Scientist: A leucine on one helix of our target, a DUF1972 domain-containing protein from Bacillota, lies amid a largely hydrophobic site built from helices and strands. The binder is a nanobody.

The target sequence is: MENIFIIGSKGIPANYGGFETFVDNLTERKKSENIKYHVSCLSDNENEFEYNNARCFNVRVPNIGSAKAILYDVLSLKKTIKYIKEN

The starting nanobody is: ELQLVESGGGLVQAGGSLTVSCAASGFTSSIVLTGWSRQAPGKERELVAMIFRSGGTYYADTVEGRFTISRDNAKNTLYLQMNSLKPEDTAMYYCVALGGDFIVIRLPYFDYWGQGTQVTVSG

Co-folded model of the target and the binder:
Amino acid sequence: MENIFIIGSKGIPANYGGFETFVDNLTERKKSENIKYHVSCLSDNENEFEYNNARCFNVRVPNIGSAKAILYDVLSLKKTIKYIKEN
Amino acid sequence: ELQLVESGGGLVQAGGSLTVSCAASGFTSSIVLTGWSRQAPGKERELVAMIFRSGGTYYADTVEGRFTISRDNAKNTLYLQMNSLKPEDTAMYYCVALGGDFIVIRLPYFDYWGQGTQVTVSG
Repeated sequence: MENIFIIGSKGIPANYGGFETFVDNLTERKKSENIKYHVSCLSDNENEFEYNNARCFNVRVPNIGSAKAILYDVLSLKKTIKYIKEN
Repeated sequence: ELQLVESGGGLVQAGGSLTVSCAASGFTSSIVLTGWSRQAPGKERELVAMIFRSGGTYYADTVEGRFTISRDNAKNTLYLQMNSLKPEDTAMYYCVALGGDFIVIRLPYFDYWGQGTQVTVSG
């Protein structure tokens, strides 16, 4: 099983962004059972859910203006590394 | 293509400091995430410090407060300042990078790796 983490998009289901639409299509069209996608999702909570057979993990970021995108990326990476260490 | 060349490794006593550098050449504008991975003998690779194109930084818990990542975009050079070094920091230090329009992490690998620079902490 190969785990592939996609961070930096706002997540899936897509919300008409170029990156989000690409990730939505990529996960929908996956045919290999040896690949598991993990997609960070910008959110107001820390819940996890499944969409297109991908593990979607919400990253909570308060509305702090222009720094929000930077914090989201850093927190998404931290959650990714934590998941890898624990699994 | 994009090339990463590390330098600055060496032997240092515990408690000492060392700076390692990574010179990037080629398609450097494509880099969206770059930083340092290390591998000690008999151990798995560990992400040490990363910096996003946006400027956000990540540090492993084992080095936070002691190590500082920085970059000089004019020189296409990445730095890792290592202070308060411990024998446990002994490893081959690799410069790593992800390119493209998306941040896709396919552990255990990055798109680009340097050849590594050895840091050995004695004492």

How do they meet?

Colleague: That leucine is Leu77. The binder's Met50, Phe52 and Tyr58, all in CDR2, gather around it, while framework Leu47 rests against target Ile81. CDR3 pairs its backbone with the target strand at Phe5 and Ile7, and also reaches target Phe19, Phe22 and Ile84. Numbering runs sequentially along each chain, with no antibody scheme. Every structure and effect on binding here is computed rather than measured.

Scientist: The first round is Y58P. Do the predictions tag it as better, worse or a tie?

Colleague: Worse, by a long way. The binder's Tyr58 lies across target Leu77, Lys78 and Ile81, and with proline there is no reliable model of the complex. Proline removes the ring and restricts the backbone, and either could unsettle CDR2. The starting design remains the parent sequence, on which the next mutation is made.

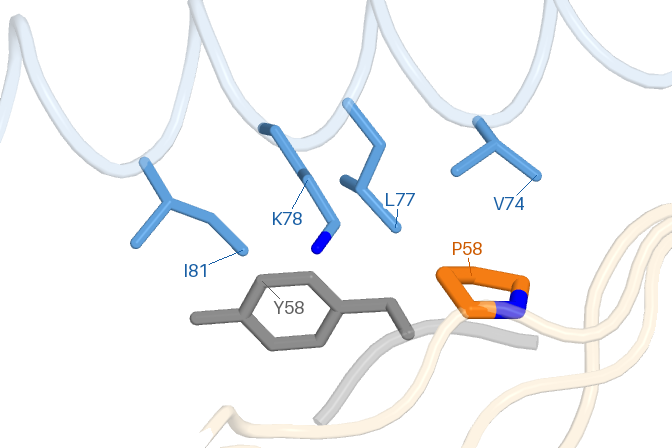
Y58P is shown near target Val74, Leu77, Lys78 and Ile81, with the old side chain gray, the new one orange and target residues blue. Here and below, any dashes link polar atoms that lie close in one sampled model; a bond that most other predictions lack is treated as absent in the text.

Scientist: Is T34M likely to reinforce the interaction?

Colleague: No, it is predicted to undermine it. Neither threonine nor methionine at this CDR1 position keeps a steady contact with the target. Elsewhere, binder Arg106 gains a contact with target Glu2, so the contacts don't explain the decline.

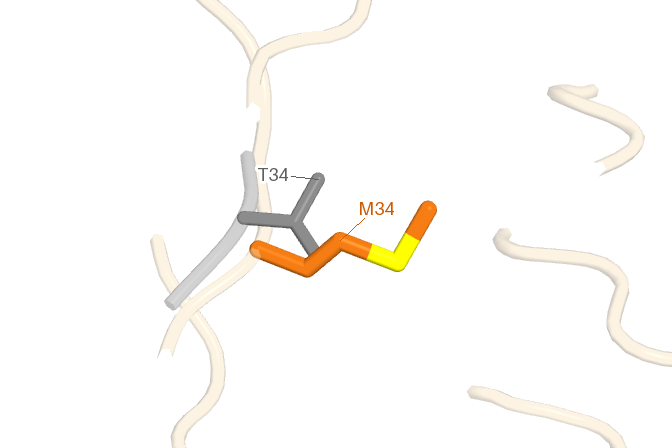
T34M is shown, with no target residue near enough to draw.

Scientist: Does binding survive S54F+F102L intact?

Colleague: No, predicted binding weakens sharply. In the parent sequence, Ser54 of CDR2 grazes target Ile70 and Asp73, while Phe102 of CDR3 nestles against target Phe19 and Phe22. The variant cannot be placed with confidence. Breaking up the aromatic cluster or crowding the helix could be responsible, but the mutations come together, so neither can be singled out.

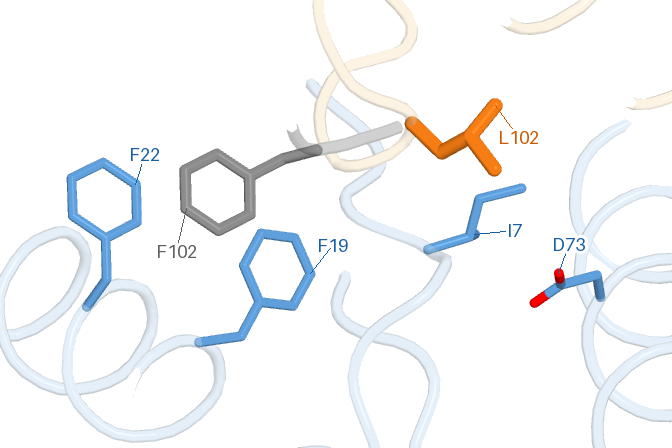
F102L is shown with target Ile7, Phe19, Phe22 and Asp73.

Scientist: Suppose someone swaps in F52Y. Is that an upgrade?

Colleague: No, a steep predicted downgrade. The binder's Phe52 sits against target Asp73, Val74 and Leu77, and adding just a hydroxyl leaves no convincing bound arrangement. That spot may lack the room or the hydrogen-bond partner that a buried hydroxyl needs.

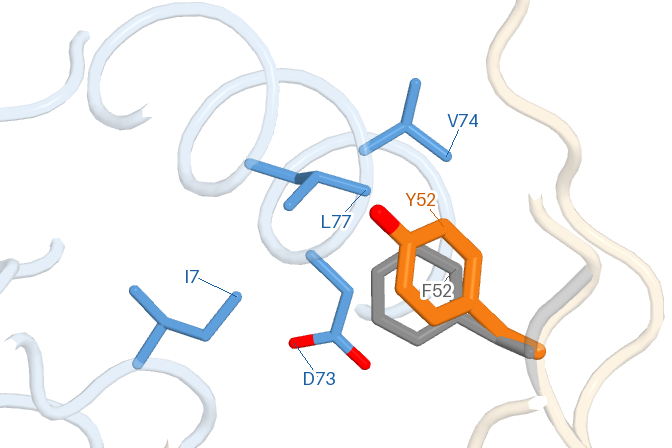
F52Y is laid onto the earlier design's pose, beside target Ile7, Asp73, Val74 and Leu77.

Scientist: Does G99V represent an improvement in binding?

Colleague: Yes, a predicted improvement, and it joins the parent sequence. Position 99 in CDR3 has no steady target contact as either glycine or valine, so the effect is presumably indirect. Glycine allows a very flexible backbone, and a residue with a side chain may help hold the loop in a useful shape.

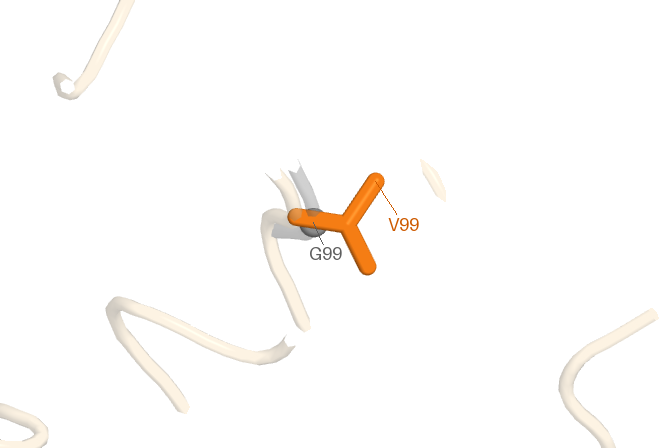
G99V is shown, with no target residue within drawing range.

Scientist: Should I expect G56P to leave binding intact, or change it?

Colleague: Expect a change, much for the worse. Gly56 in CDR2 only brushes target Ile70 and Val74, yet the proline variant has no dependable fit. With so little contact to lose, the likelier cause is that the loop needs a shape that glycine permits and proline does not.

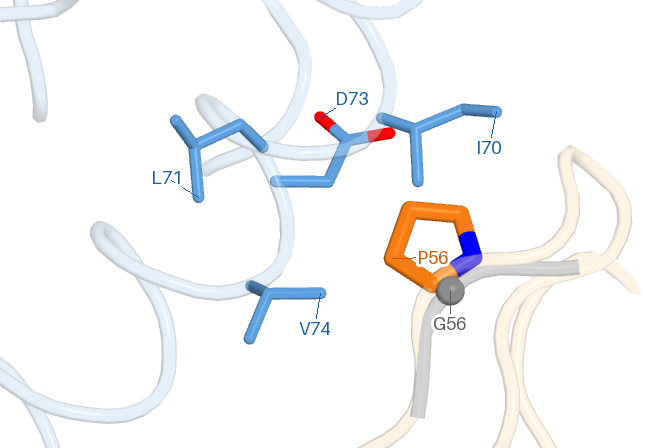
G56P is overlaid on the earlier design's pose, near target Ile70, Leu71, Asp73 and Val74.

Scientist: How would you tag R106Y: better, worse or tie?

Colleague: Far worse, by prediction. In the current parent sequence, Arg106 of CDR3 forms a salt bridge with target Glu2. Tyrosine has no positive charge to offer, and the variant's placement becomes uncertain. The charge pair may help align the loop along the target strand.

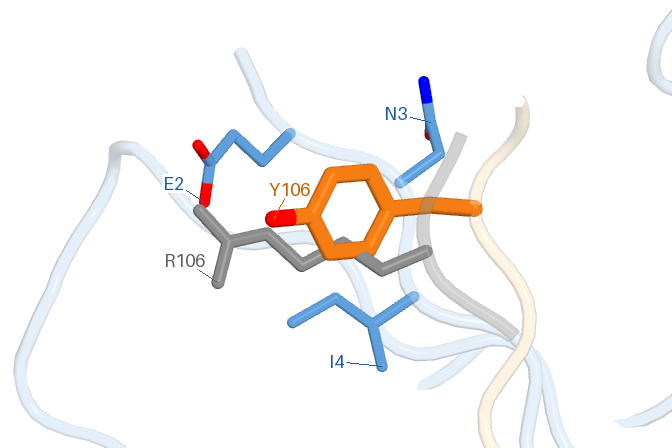
R106Y is shown with target Glu2, Asn3 and Ile4.

Scientist: Is the interaction likely to be reinforced by I103L?

Colleague: No, it is likely left as is, so the parent sequence stands. The binder's Ile103 makes a backbone hydrogen bond with target Ile7 and packs against it, and leucine does both too. A bond between backbones needs no particular side chain, which may explain the tolerance.

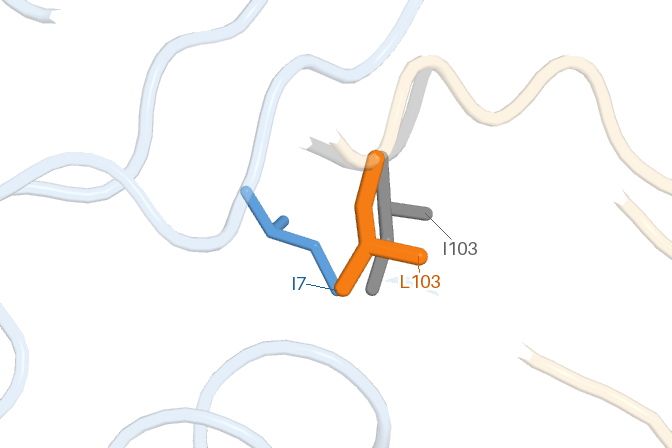
I103L is shown beside target Ile7.

Scientist: Does binding come through Y58V+I103M intact?

Colleague: Yes, intact in the predictions, though neither mutation is kept. Binder Val58 still meets target Leu77 and Lys78, but trades Ile81 for Val74. Binder Met103 loses the backbone bond and only skims target Ile7 and Phe19. Meanwhile binder Ser54 settles against target Ile70, and binder Val104 against target Ile6, which may offset those losses.

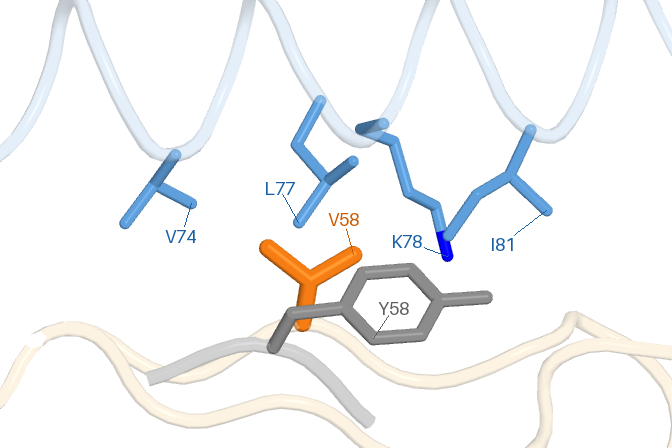
Y58V is shown with target Val74, Leu77, Lys78 and Ile81.

Scientist: Suppose this round brings in M50I+F52W. Would that be an upgrade?

Colleague: No, a large downgrade in computed binding. In the parent sequence, Met50 touches target Leu77, and Phe52 fits among target Ile7, Asp73, Val74 and Leu77. No trustworthy complex emerges for the variant. A branched isoleucine and a larger ring could each spoil a close fit, though their effects can't be separated.

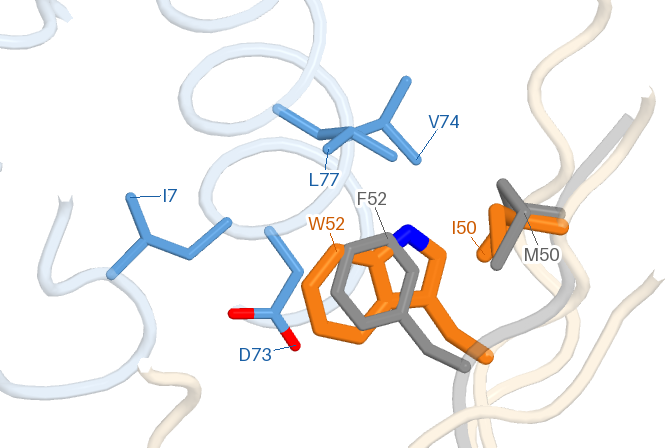
M50I+F52W is shown with target Ile7, Asp73, Val74 and Leu77.

Scientist: Is the I103Y variant an improvement?

Colleague: No, predicted binding is neither better nor worse, and the parent sequence keeps Ile103. Tyrosine preserves the backbone bond and packing with target Ile7, and also reaches target Gly8. There seems to be room for a ring, but the extra contact brings no evident gain.

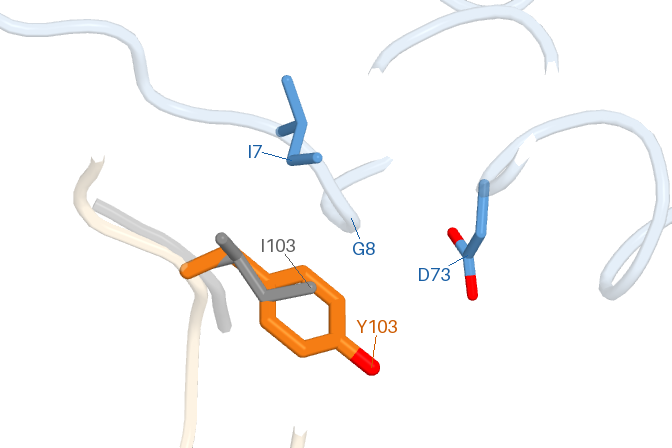
I103Y is shown with target Ile7, Gly8 and Asp73.

Scientist: Should I expect T57M to change binding or leave it intact?

Colleague: Expect it to stay intact, and the mutation is not carried forward. Threonine and methionine alike make only glancing contact with target Val74 from this CDR2 position, so the longer side chain apparently finds little to grip.

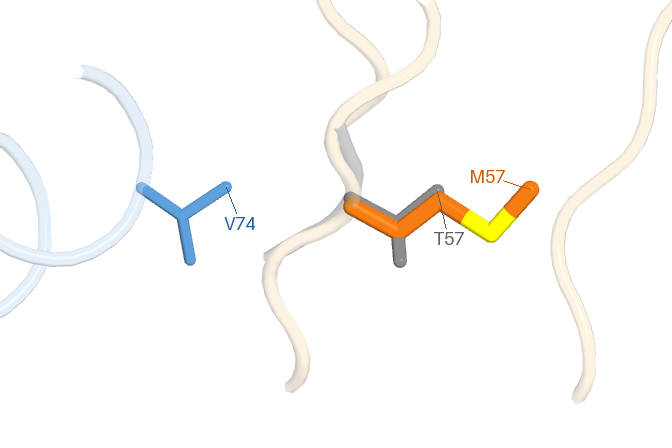
T57M is shown beside target Val74.

Scientist: Better, worse or tie for Y58I+D101W?

Colleague: Much worse, as modelled. Binder Ile58 keeps target Leu77 but gives up Lys78 and Ile81, and binder Met50 loses Leu77 too. In CDR3, Trp101 reaches target Phe19 where Asp101 has no steady partner, and binder Ser54 gains a hydrogen bond to target Asp73. Thinner coverage of the helix may outweigh those gains, but either mutation could be to blame.

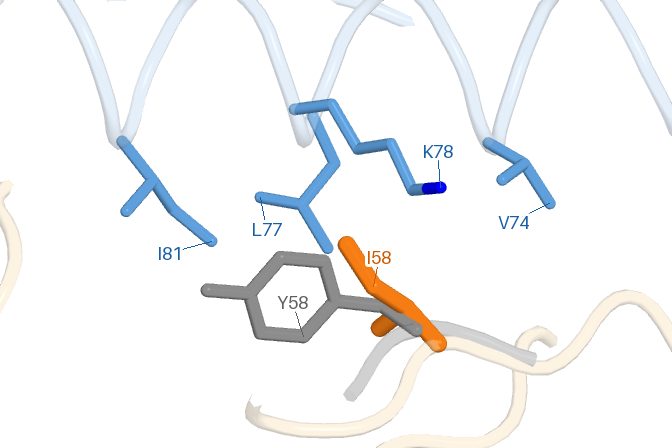
Y58I is shown with target Val74, Leu77, Lys78 and Ile81.

Scientist: Is V32I+V99G likely to strengthen the interaction?

Colleague: No, it is predicted to weaken it. Neither position 32 in CDR1 nor 99 in CDR3 steadily touches the target before or after, but binder Phe52 loses its contact with target Ile7. Restoring glycine undoes the earlier favorable mutation, which fits the idea of a looser loop, although Ile32 may contribute.

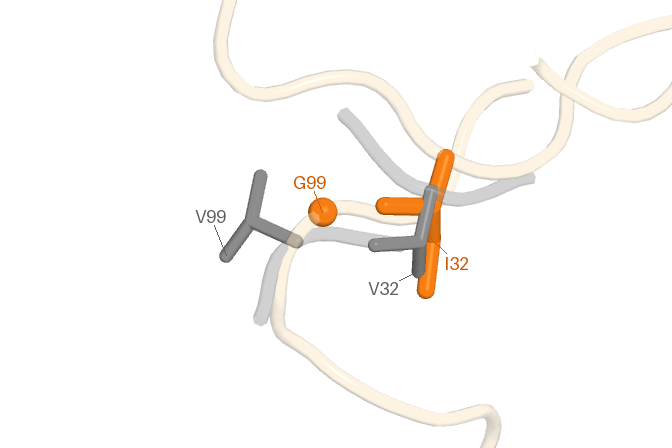
V32I+V99G is shown, with no target residue close enough to appear.

Scientist: Does binding survive I105E?

Colleague: No, it is predicted to weaken severely. The binder's Ile105 hydrogen-bonds to target Phe5, backbone to backbone, and the glutamate variant has no credible docked position. Glutamate could make that bond in principle, so the trouble is probably its charge amid hydrophobic neighbors.

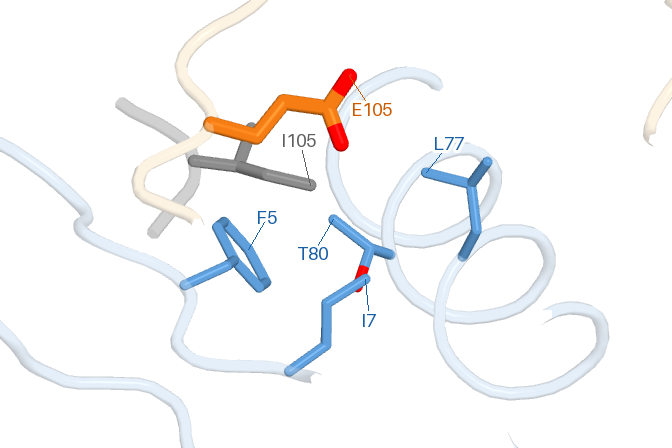
I105E is shown with target Phe5, Ile7, Leu77 and Thr80.

Scientist: Say someone swaps in V99A+V104I. Is that an upgrade?

Colleague: No, more of a wash in the predictions, so the parent sequence stays. Binder Val104 lightly touches target Ile4, Phe5 and Ile6, whereas isoleucine sits more firmly against Ile6. Binder Ala99, like valine, has no steady target contact. Alanine may be enough to steady CDR3, or the two mutations may cancel out.

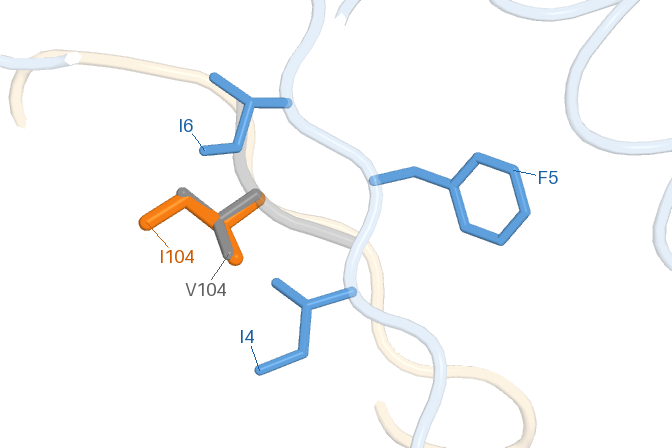
V104I is shown with target Ile4, Phe5 and Ile6.

Scientist: Does I103V+L107W represent an improvement?

Colleague: Yes, predicted binding improves, and both mutations enter the parent sequence. In CDR3, Val103 retains the backbone bond and packing with target Ile7, and Trp107 rests on target Ile84 as leucine does. The broad ring may cover that hydrophobic spot more fully, but the partners are unchanged and neither mutation appears alone, so the gain belongs to the pair.

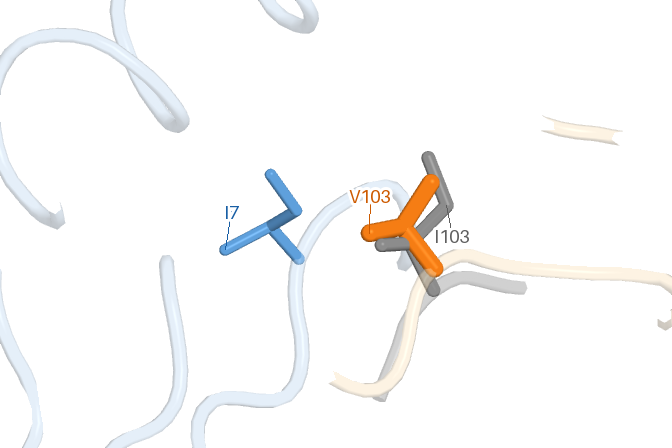
I103V is shown beside target Ile7.

Scientist: Should I expect F52S to leave binding as it is, or change it?

Colleague: Expect a large change for the worse. The binder's Phe52 presses against target Asp73, Val74 and Leu77, and with serine the complex cannot be modelled reliably. A small polar side chain probably leaves that patch of helix unfilled.

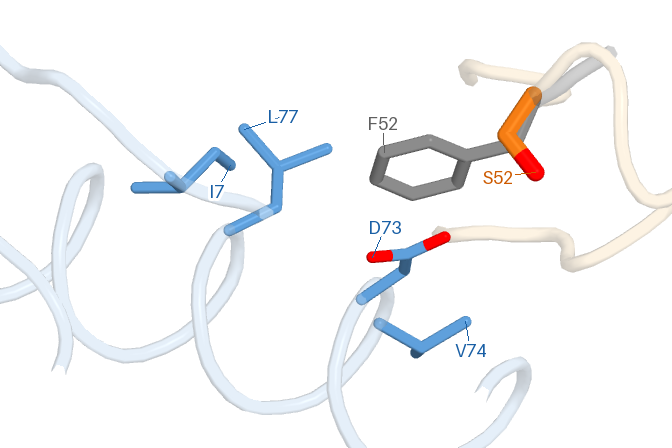
F52S is superimposed on the earlier design's pose, with target Ile7, Asp73, Val74 and Leu77.

Scientist: Which design comes out best overall?

Colleague: The one carrying G99V+I103V+L107W. Its predicted binding is far better than the starting design's, with moderate confidence in the modelled interface.

Its sequence is: ELQLVESGGGLVQAGGSLTVSCAASGFTSSIVLTGWSRQAPGKERELVAMIFRSGGTYYADTVEGRFTISRDNAKNTLYLQMNSLKPEDTAMYYCVALVGDFVVIRWPYFDYWGQGTQVTVSG

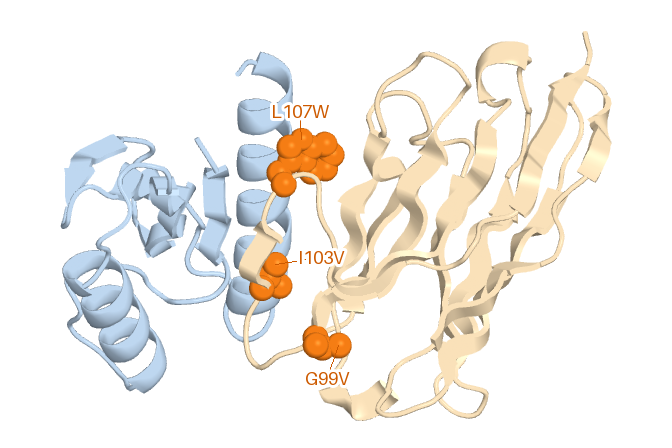
The whole final complex is shown with the target pale blue, the binder pale orange and the side chains that differ from the start as orange spheres.

Scientist: So what does this target want from a binder?

Colleague: The predictions favor close hydrophobic cover of the helix. Binder Leu33, Met50, Phe52 and Tyr58 surround target Leu77, with Leu47 and Tyr58 on target Ile81. Phenylalanine is preferred at binder position 52, and tyrosine suits 58, though valine is tolerated in one pairing.

They also favor CDR3 pairing with the target strand through the backbones of residues 103 and 105. Position 103 accepts varied hydrophobic side chains, while 105 does far better with isoleucine than glutamate. Around them, the favored binder sets aromatic Phe102 against target Phe19 and Phe22, positive Arg106 against target Glu2, and Trp107, in company with Val103, against target Ile84. Valine is favored over glycine at binder position 99, despite having no steady contact.

They argue against proline at binder positions 56 and 58, tyrosine or serine at 52, methionine at 34, a negative charge at 105, and giving up the salt bridge at 106.